Interviewer: What is the target?

Designer: It is a LytTR family transcriptional regulator from Chitinophagaceae, possibly just one domain of it. The binder is a nanobody. Every structure and binding outcome here comes from prediction, and none is measured.

Interviewer: These are the sequences, numbered sequentially along each chain and not by an antibody scheme.

Target: MMTTLMNEKDTKKRTRILVKKGVEYILLKLEDVVFFYTEEKLVFAIDKMKQKYVVDKNLSMLEAGLDNTVFFRANRKYIVNINFVKGYKPYQKVKLIVDMTLPDLNHSIIVSQETAPYFRKWIAEM

Starting nanobody: QVQLVESGGGLVQPGRSLRLSCAASGYTFNNAIVAWYRQAPGKQRELVASIFGNGLTNYADSVKGRFTISRDNGKNTVYLQMNSLKPEDTAVYYCNVRNSDYWGQGTQVTVSS

Predicted starting complex, target first:
Amino acid sequence: MMTTLMNEKDTKKRTRILVKKGVEYILLKLEDVVFFYTEEKLVFAIDKMKQKYVVDKNLSMLEAGLDNTVFFRANRKYIVNINFVKGYKPYQKVKLIVDMTLPDLNHSIIVSQETAPYFRKWIAEM
Amino acid sequence: QVQLVESGGGLVQPGRSLRLSCAASGYTFNNAIVAWYRQAPGKQRELVASIFGNGLTNYADSVKGRFTISRDNGKNTVYLQMNSLKPEDTAVYYCNVRNSDYWGQGTQVTVSS
């Protein structure tokens, strides 16, 4: 007889996400995702090799399922991974711009004035 | 389909309390930042309170010490306890998942003698 090991309030964290590149479905390690972003109503993941994949979830659904010690919803367009964040600096006085560890990503990740206090706390508590 | 449903509004006298609820279906709050906004007639919608996924909270200066935001993960519900209500708190109160288009339809709070 098997004993139930249910921890009713906790689920195991996902370590991989199903993504699409062309016709291929790939199980991408979440630790390798630099950020998720939305463009033209599609959602993408960028990995540490700067490869781009399509994700079949919107950012808010992704956010709900991701580990918030690792991933942060920076704005309507971006969810960033702390392990690829170099730092941040002031932007237009009241906002923040996120500096990523990878060069030449060609993405500007801006944190609004309203979200900045949460971002600062998130970074500080790492 | 994501739905946020606010409840708990009503007509109350100044100095009284109300507790608002925001229940989600089709979406699990979990780690999302959830916020309460309010909009009085002829005014822009303003942030009232928000709760971070780790439980940290922030409040507008106008409600600090009177309002408390909280969450109950078991019921997938976020609350706004509103104490010492004033006429200037009269508004429609909306629940929102920050950085999303998910909004409730609002619940009316009227504070009047």

Where is the site?

Designer: On the target it spans a helical stretch around S60 to A64, the loop residue N68, a strand from F72 to N75 followed by R76, and the region from E114 to W122, which is mostly helix.

Interviewer: Take Y to M at position 27, in the binder's CDR1.

Designer: Y27 lies against the target's S60, M61 and A64 and hydrogen bonds to the backbone of S60. The variant is predicted to weaken binding. The model cannot place it reliably, perhaps because methionine has neither the broad ring nor the hydroxyl.

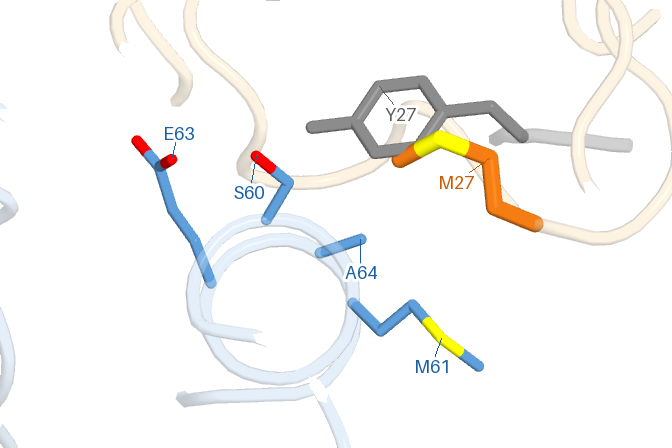
Y27M near the target's S60, M61, E63 and A64, with the old side chain gray, the new one orange and target residues blue. In every panel, a dashed line is a polar contact in that particular model; a bond that most other predictions lack is treated as absent in the text.

Interviewer: What about N to K at position 99, in CDR3?

Designer: N99 rests against the target's R73, N75 and R76, and its backbone hydrogen bonds to R73. Lysine is disfavored by the calculation. No dependable pose emerges, and a long, positive side chain may be a poor match beside those arginines.

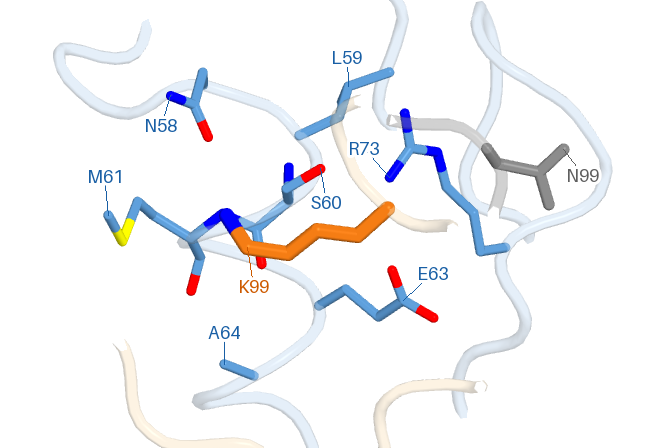
N99K laid onto the earlier pose, near target residues including S60, E63 and R73.

Interviewer: And N to G at position 99?

Designer: This replaces the same asparagine against R73, N75 and R76. The variant is less likely to bind, by the model, and its placement is uncertain too. Glycine adds no charge or bulk, so the failure of both substitutes suggests that asparagine's own fit matters.

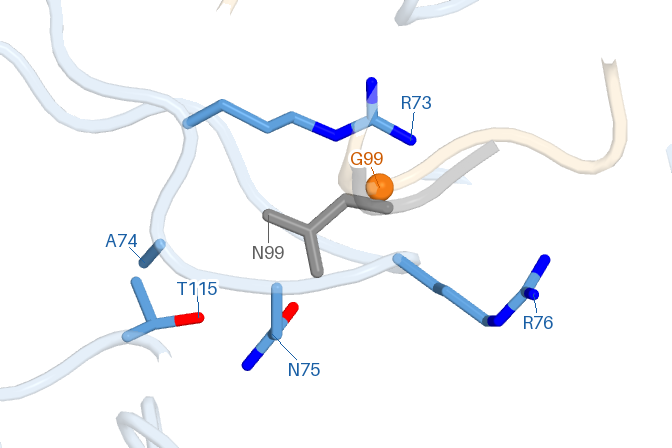
N99G laid onto the earlier pose, beside the target's R73, N75, R76 and T115.

Interviewer: How does L to F at position 56 fare?

Designer: L56, in CDR2, leans on the target's K121. Phenylalanine is predicted to impair binding. There is no trustworthy pose to inspect, but a rigid ring may fit less well than branched leucine.

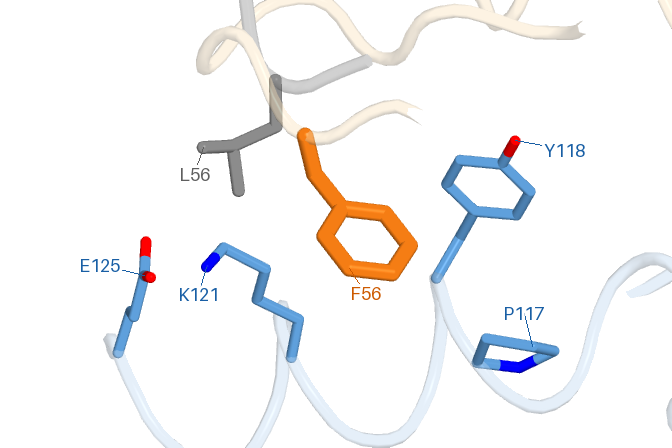
L56F beside the target's P117, Y118, K121 and E125.

Interviewer: What happens with S to R at position 100?

Designer: S100, in CDR3, hydrogen bonds through its backbone to the target's R76. The calculation disfavors arginine. The complex is left unresolved, and extra bulk and positive charge near R76 are plausible causes.

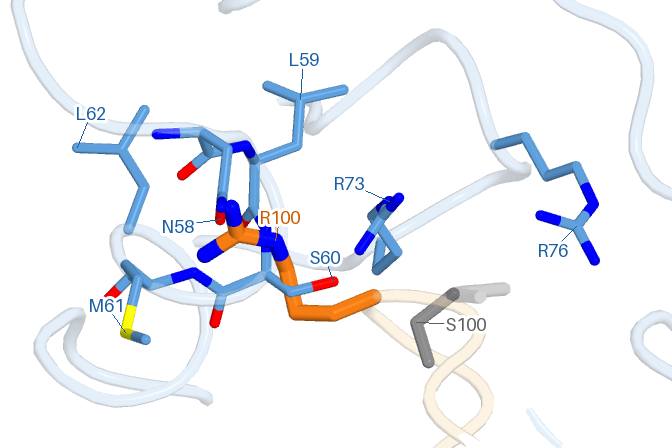
S100R laid onto the earlier pose, near target residues including N58, R73 and R76.

Interviewer: Consider A to N at position 32.

Designer: A32, in CDR1, only grazes the target's E63. The mutation is predicted to weaken binding. No convincing pose results, and such a faint original contact explains little, though there may be scant room for a larger residue.

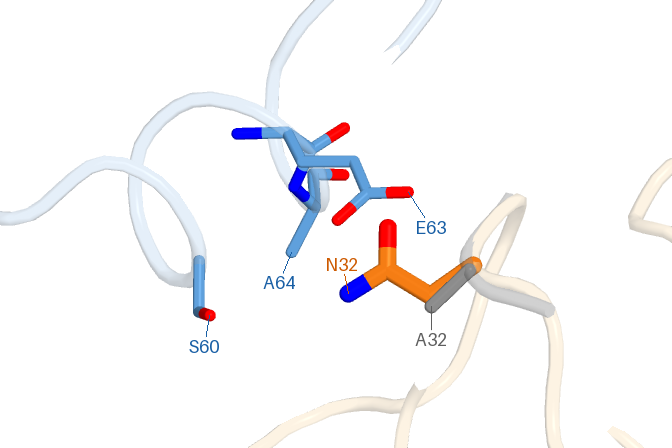
A32N laid onto the earlier pose, beside the target's S60, E63 and A64.

Interviewer: And its neighbor, N to L at position 31?

Designer: N31 sits against the target's N68 and hydrogen bonds to it and to the backbone of L66. By the model, the leucine variant is less likely to bind. It finds no clear position on the target. Leucine is similar in size but cannot hydrogen bond through its side chain, which is probably what matters here.

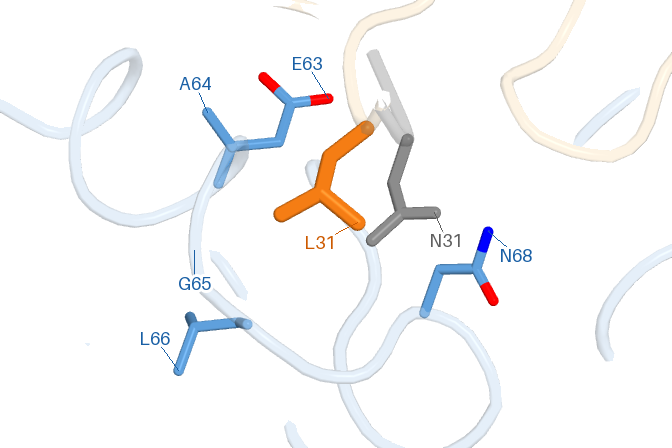
N31L laid onto the earlier pose, near the target's A64, L66 and N68.

Interviewer: What about R to M at position 98, in CDR3?

Designer: R98 lies along the target's E114, forms a salt bridge with it and hydrogen bonds to T115. Methionine is predicted to strengthen binding greatly, and this becomes the best design so far. M98 packs against E114 and T115. Elsewhere, binder N99 gains a hydrogen bond to T115, N31 gains one to the backbone of A64, and binder N58 meets P117. Binder Y102 loses its bond to the target's own N58.

Interviewer: Why would giving up a salt bridge help?

Designer: Burying a charge means stripping away its water, and a salt bridge does not always repay that cost. Methionine probably covers this spot more cheaply and lets its neighbors settle closer.

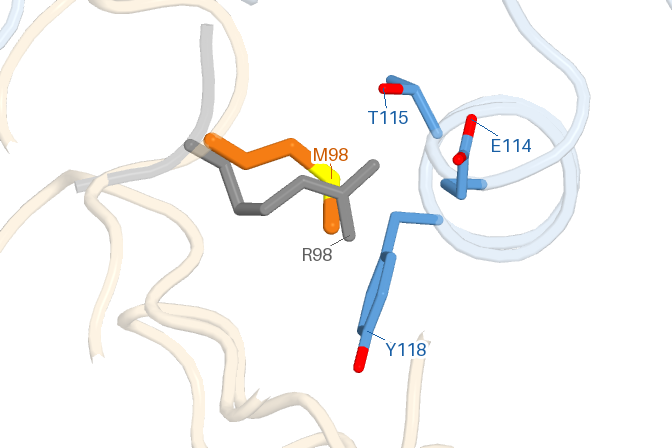
R98M beside the target's E114, T115 and Y118.

Interviewer: With M98 in place, what does N to G at position 99 do?

Designer: N99 now bonds to the target's T115 as well as touching R73, N75 and R76. Glycine is strongly disfavored by the calculation, so N99 stays. Again there is no reliable pose, which suggests that M98 cannot make up for the missing side chain.

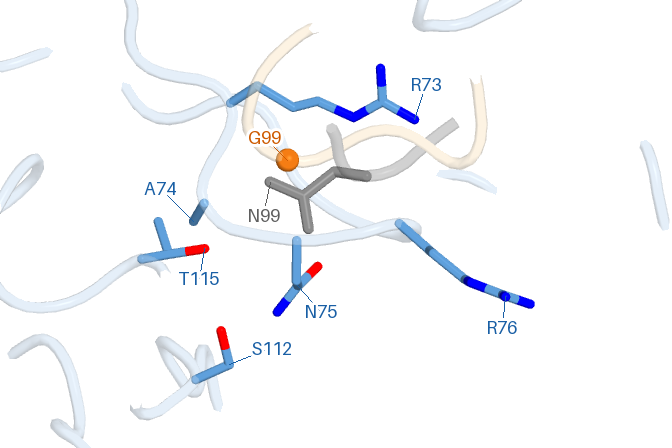
N99G near the target's R73, N75, R76 and T115.

Interviewer: How about G to S at position 55?

Designer: G55, in CDR2, has no lasting contact with the target. Serine is predicted to improve binding and joins M98 in the best design so far. S55 makes no lasting contact either, but binder N31 gains a hydrogen bond to the backbone of E63, and framework Y37 touches and hydrogen bonds to E114. Serine might steady the loop, though the contacts do not establish that.

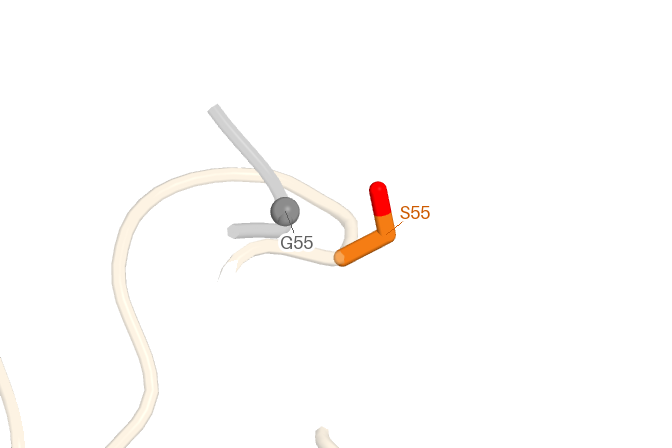
G55S, with no target residue close enough to be drawn.

Interviewer: Take F to W at position 52, also in CDR2.

Designer: In this design, F52 packs against the target's F72 and Y118. Predicted binding is essentially unchanged, so phenylalanine is kept. Tryptophan holds those contacts and also reaches N68 and W122. The patch apparently accepts a larger ring without rewarding it.

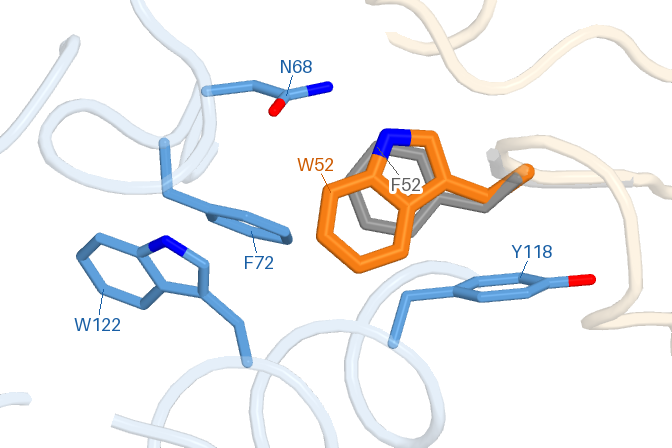
F52W among the target's N68, F72, Y118 and W122.

Interviewer: What of A to H at position 32?

Designer: A32 still just brushes the target's E63. Histidine is disfavored by the calculation. It hydrogen bonds to E63 and touches E63 and A64, but binder Y27 loses A64 and Y37 loses E114. Together with the asparagine variant, this suggests that a larger residue here disturbs more than it adds.

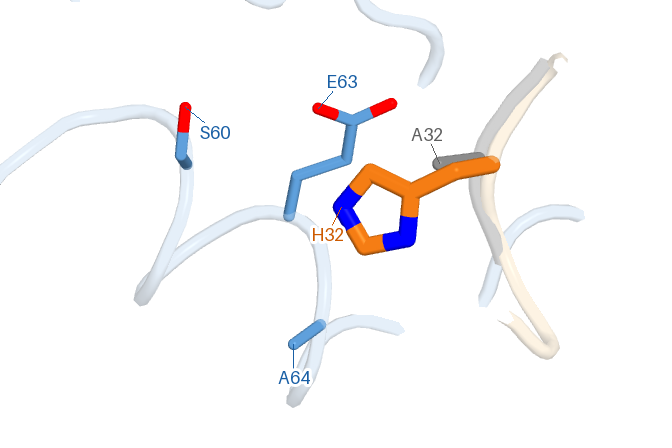
A32H beside the target's S60, E63 and A64.

Interviewer: And F to Y at position 52?

Designer: The starting point is again phenylalanine against the target's F72 and Y118. This variant is more likely to bind, by the model, and becomes the best design so far, carrying M98, S55 and Y52. Tyrosine keeps the same partners, while binder I33 gains contact with T115 and Y37 lets go of E114. No hydrogen bond appears for the new hydroxyl, so the contacts do not fully explain the gain.

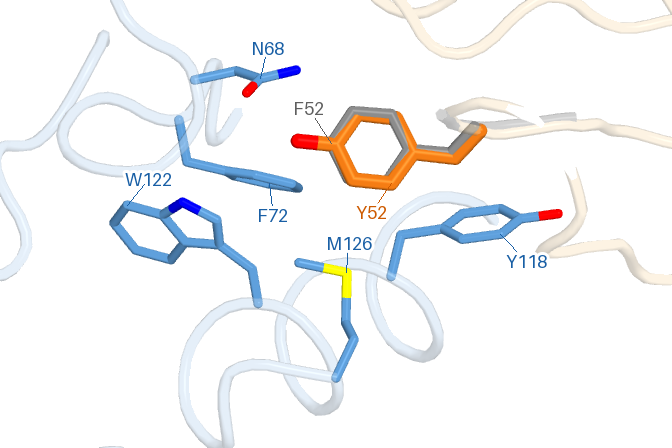
F52Y near the target's N68, F72, Y118, W122 and M126.

Interviewer: What does Y to R at position 102 do?

Designer: Y102, in CDR3, rests on the target's S60. Arginine is predicted to impair binding severely. It makes no stable contact, and although binder N99 gains a bond to the backbone of R73, Y27 loses M61, I33 loses T115 and S100 loses its bond to R76. The ring probably helps seat the binder well beyond its own small contact.

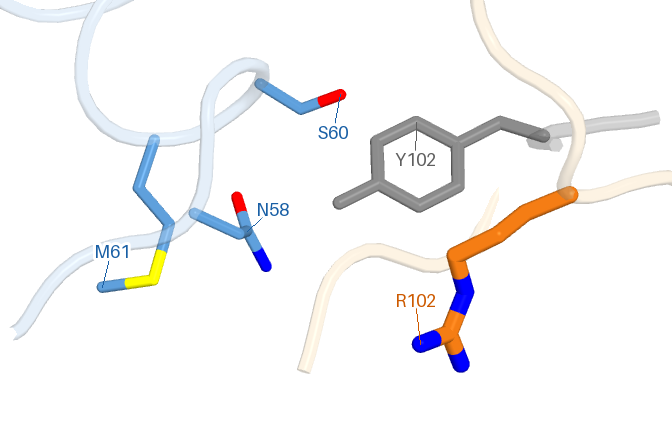
Y102R near the target's N58, S60 and M61.

Interviewer: How does L to P at position 56 fare?

Designer: By now L56 packs against the target's Y118, K121 and M126. The calculation disfavors proline. It keeps only Y118, and binder I33 slips off T115. Proline likely lacks the reach, and it may also constrain the loop.

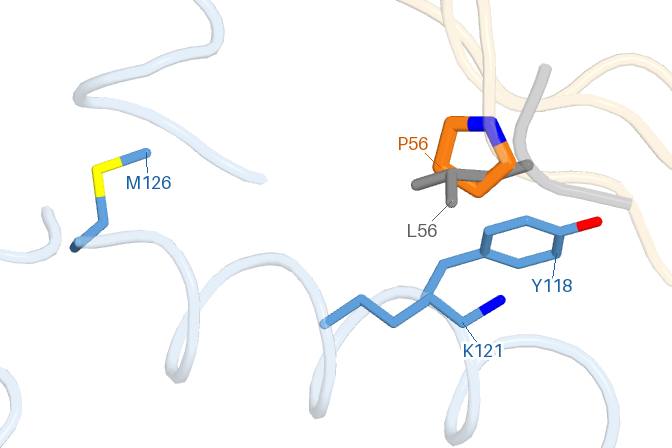
L56P beside the target's Y118, K121 and M126.

Interviewer: And L to D at position 56?

Designer: This removes the same leucine from Y118, K121 and M126. Aspartate is predicted to weaken binding sharply. It holds no contact, the pose shifts, and the binder loses N31's bond to the E63 backbone and I33's contact with T115. K121 might seem to invite an acid, but the surface appears to act as a hydrophobic patch. With phenylalanine and proline also disfavored, leucine's shape probably counts too.

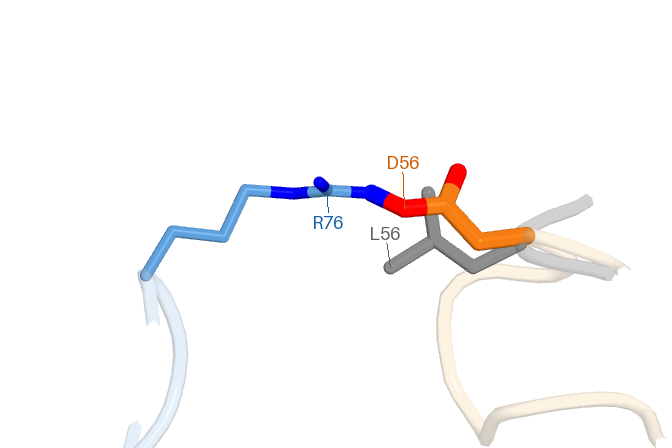
L56D with the old binder laid onto the new pose and the target's R76 drawn.

Interviewer: Which design is best overall?

Designer: The one combining R to M at position 98, G to S at position 55 and F to Y at position 52. It is strongly favored over the start by the calculation, and its interface is confidently predicted.

Its sequence is: QVQLVESGGGLVQPGRSLRLSCAASGYTFNNAIVAWYRQAPGKQRELVASIYGNSLTNYADSVKGRFTISRDNGKNTVYLQMNSLKPEDTAVYYCNVMNSDYWGQGTQVTVSS

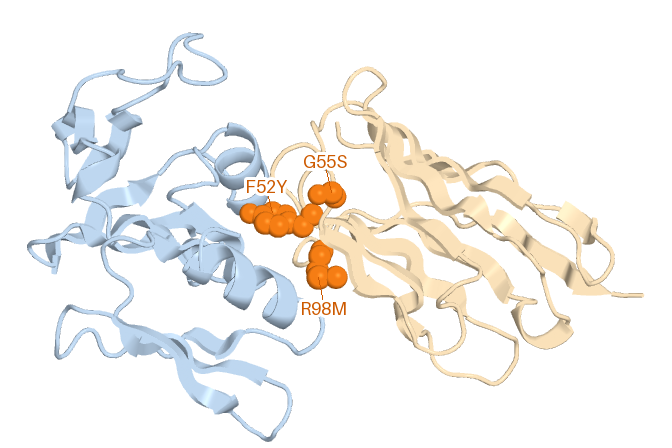
The whole final complex, with the target pale blue, the binder pale orange and the side chains that differ from the start as orange spheres.

Interviewer: So what does this target want from a binder?

Designer: The predictions favor nonpolar and aromatic packing around the target's Y118. That means tyrosine at binder position 52 against F72 and Y118, leucine at 56 against Y118, K121 and M126, and methionine at 98 over E114 and T115. Serine at 55 seems to help indirectly. Binder I33, S50 and N58 also meet Y118, though no variant tests them.

Elsewhere they favor compact polar residues: asparagine at 31 for the target's N68 and nearby backbone, asparagine at 99 for R73, N75, R76 and T115, and serine at 100 beside R76, which also forms a salt bridge with the untested binder D101. Tyrosines at 27 and 102 cover the helix at the target's S60.

They argue against enlarging A32, removing the N99 side chain, placing positive charge at 98, 99, 100 or 102, and swapping L56 for a ring or an acid. Added contacts alone do not ensure better predicted binding, as W52 and H32 show.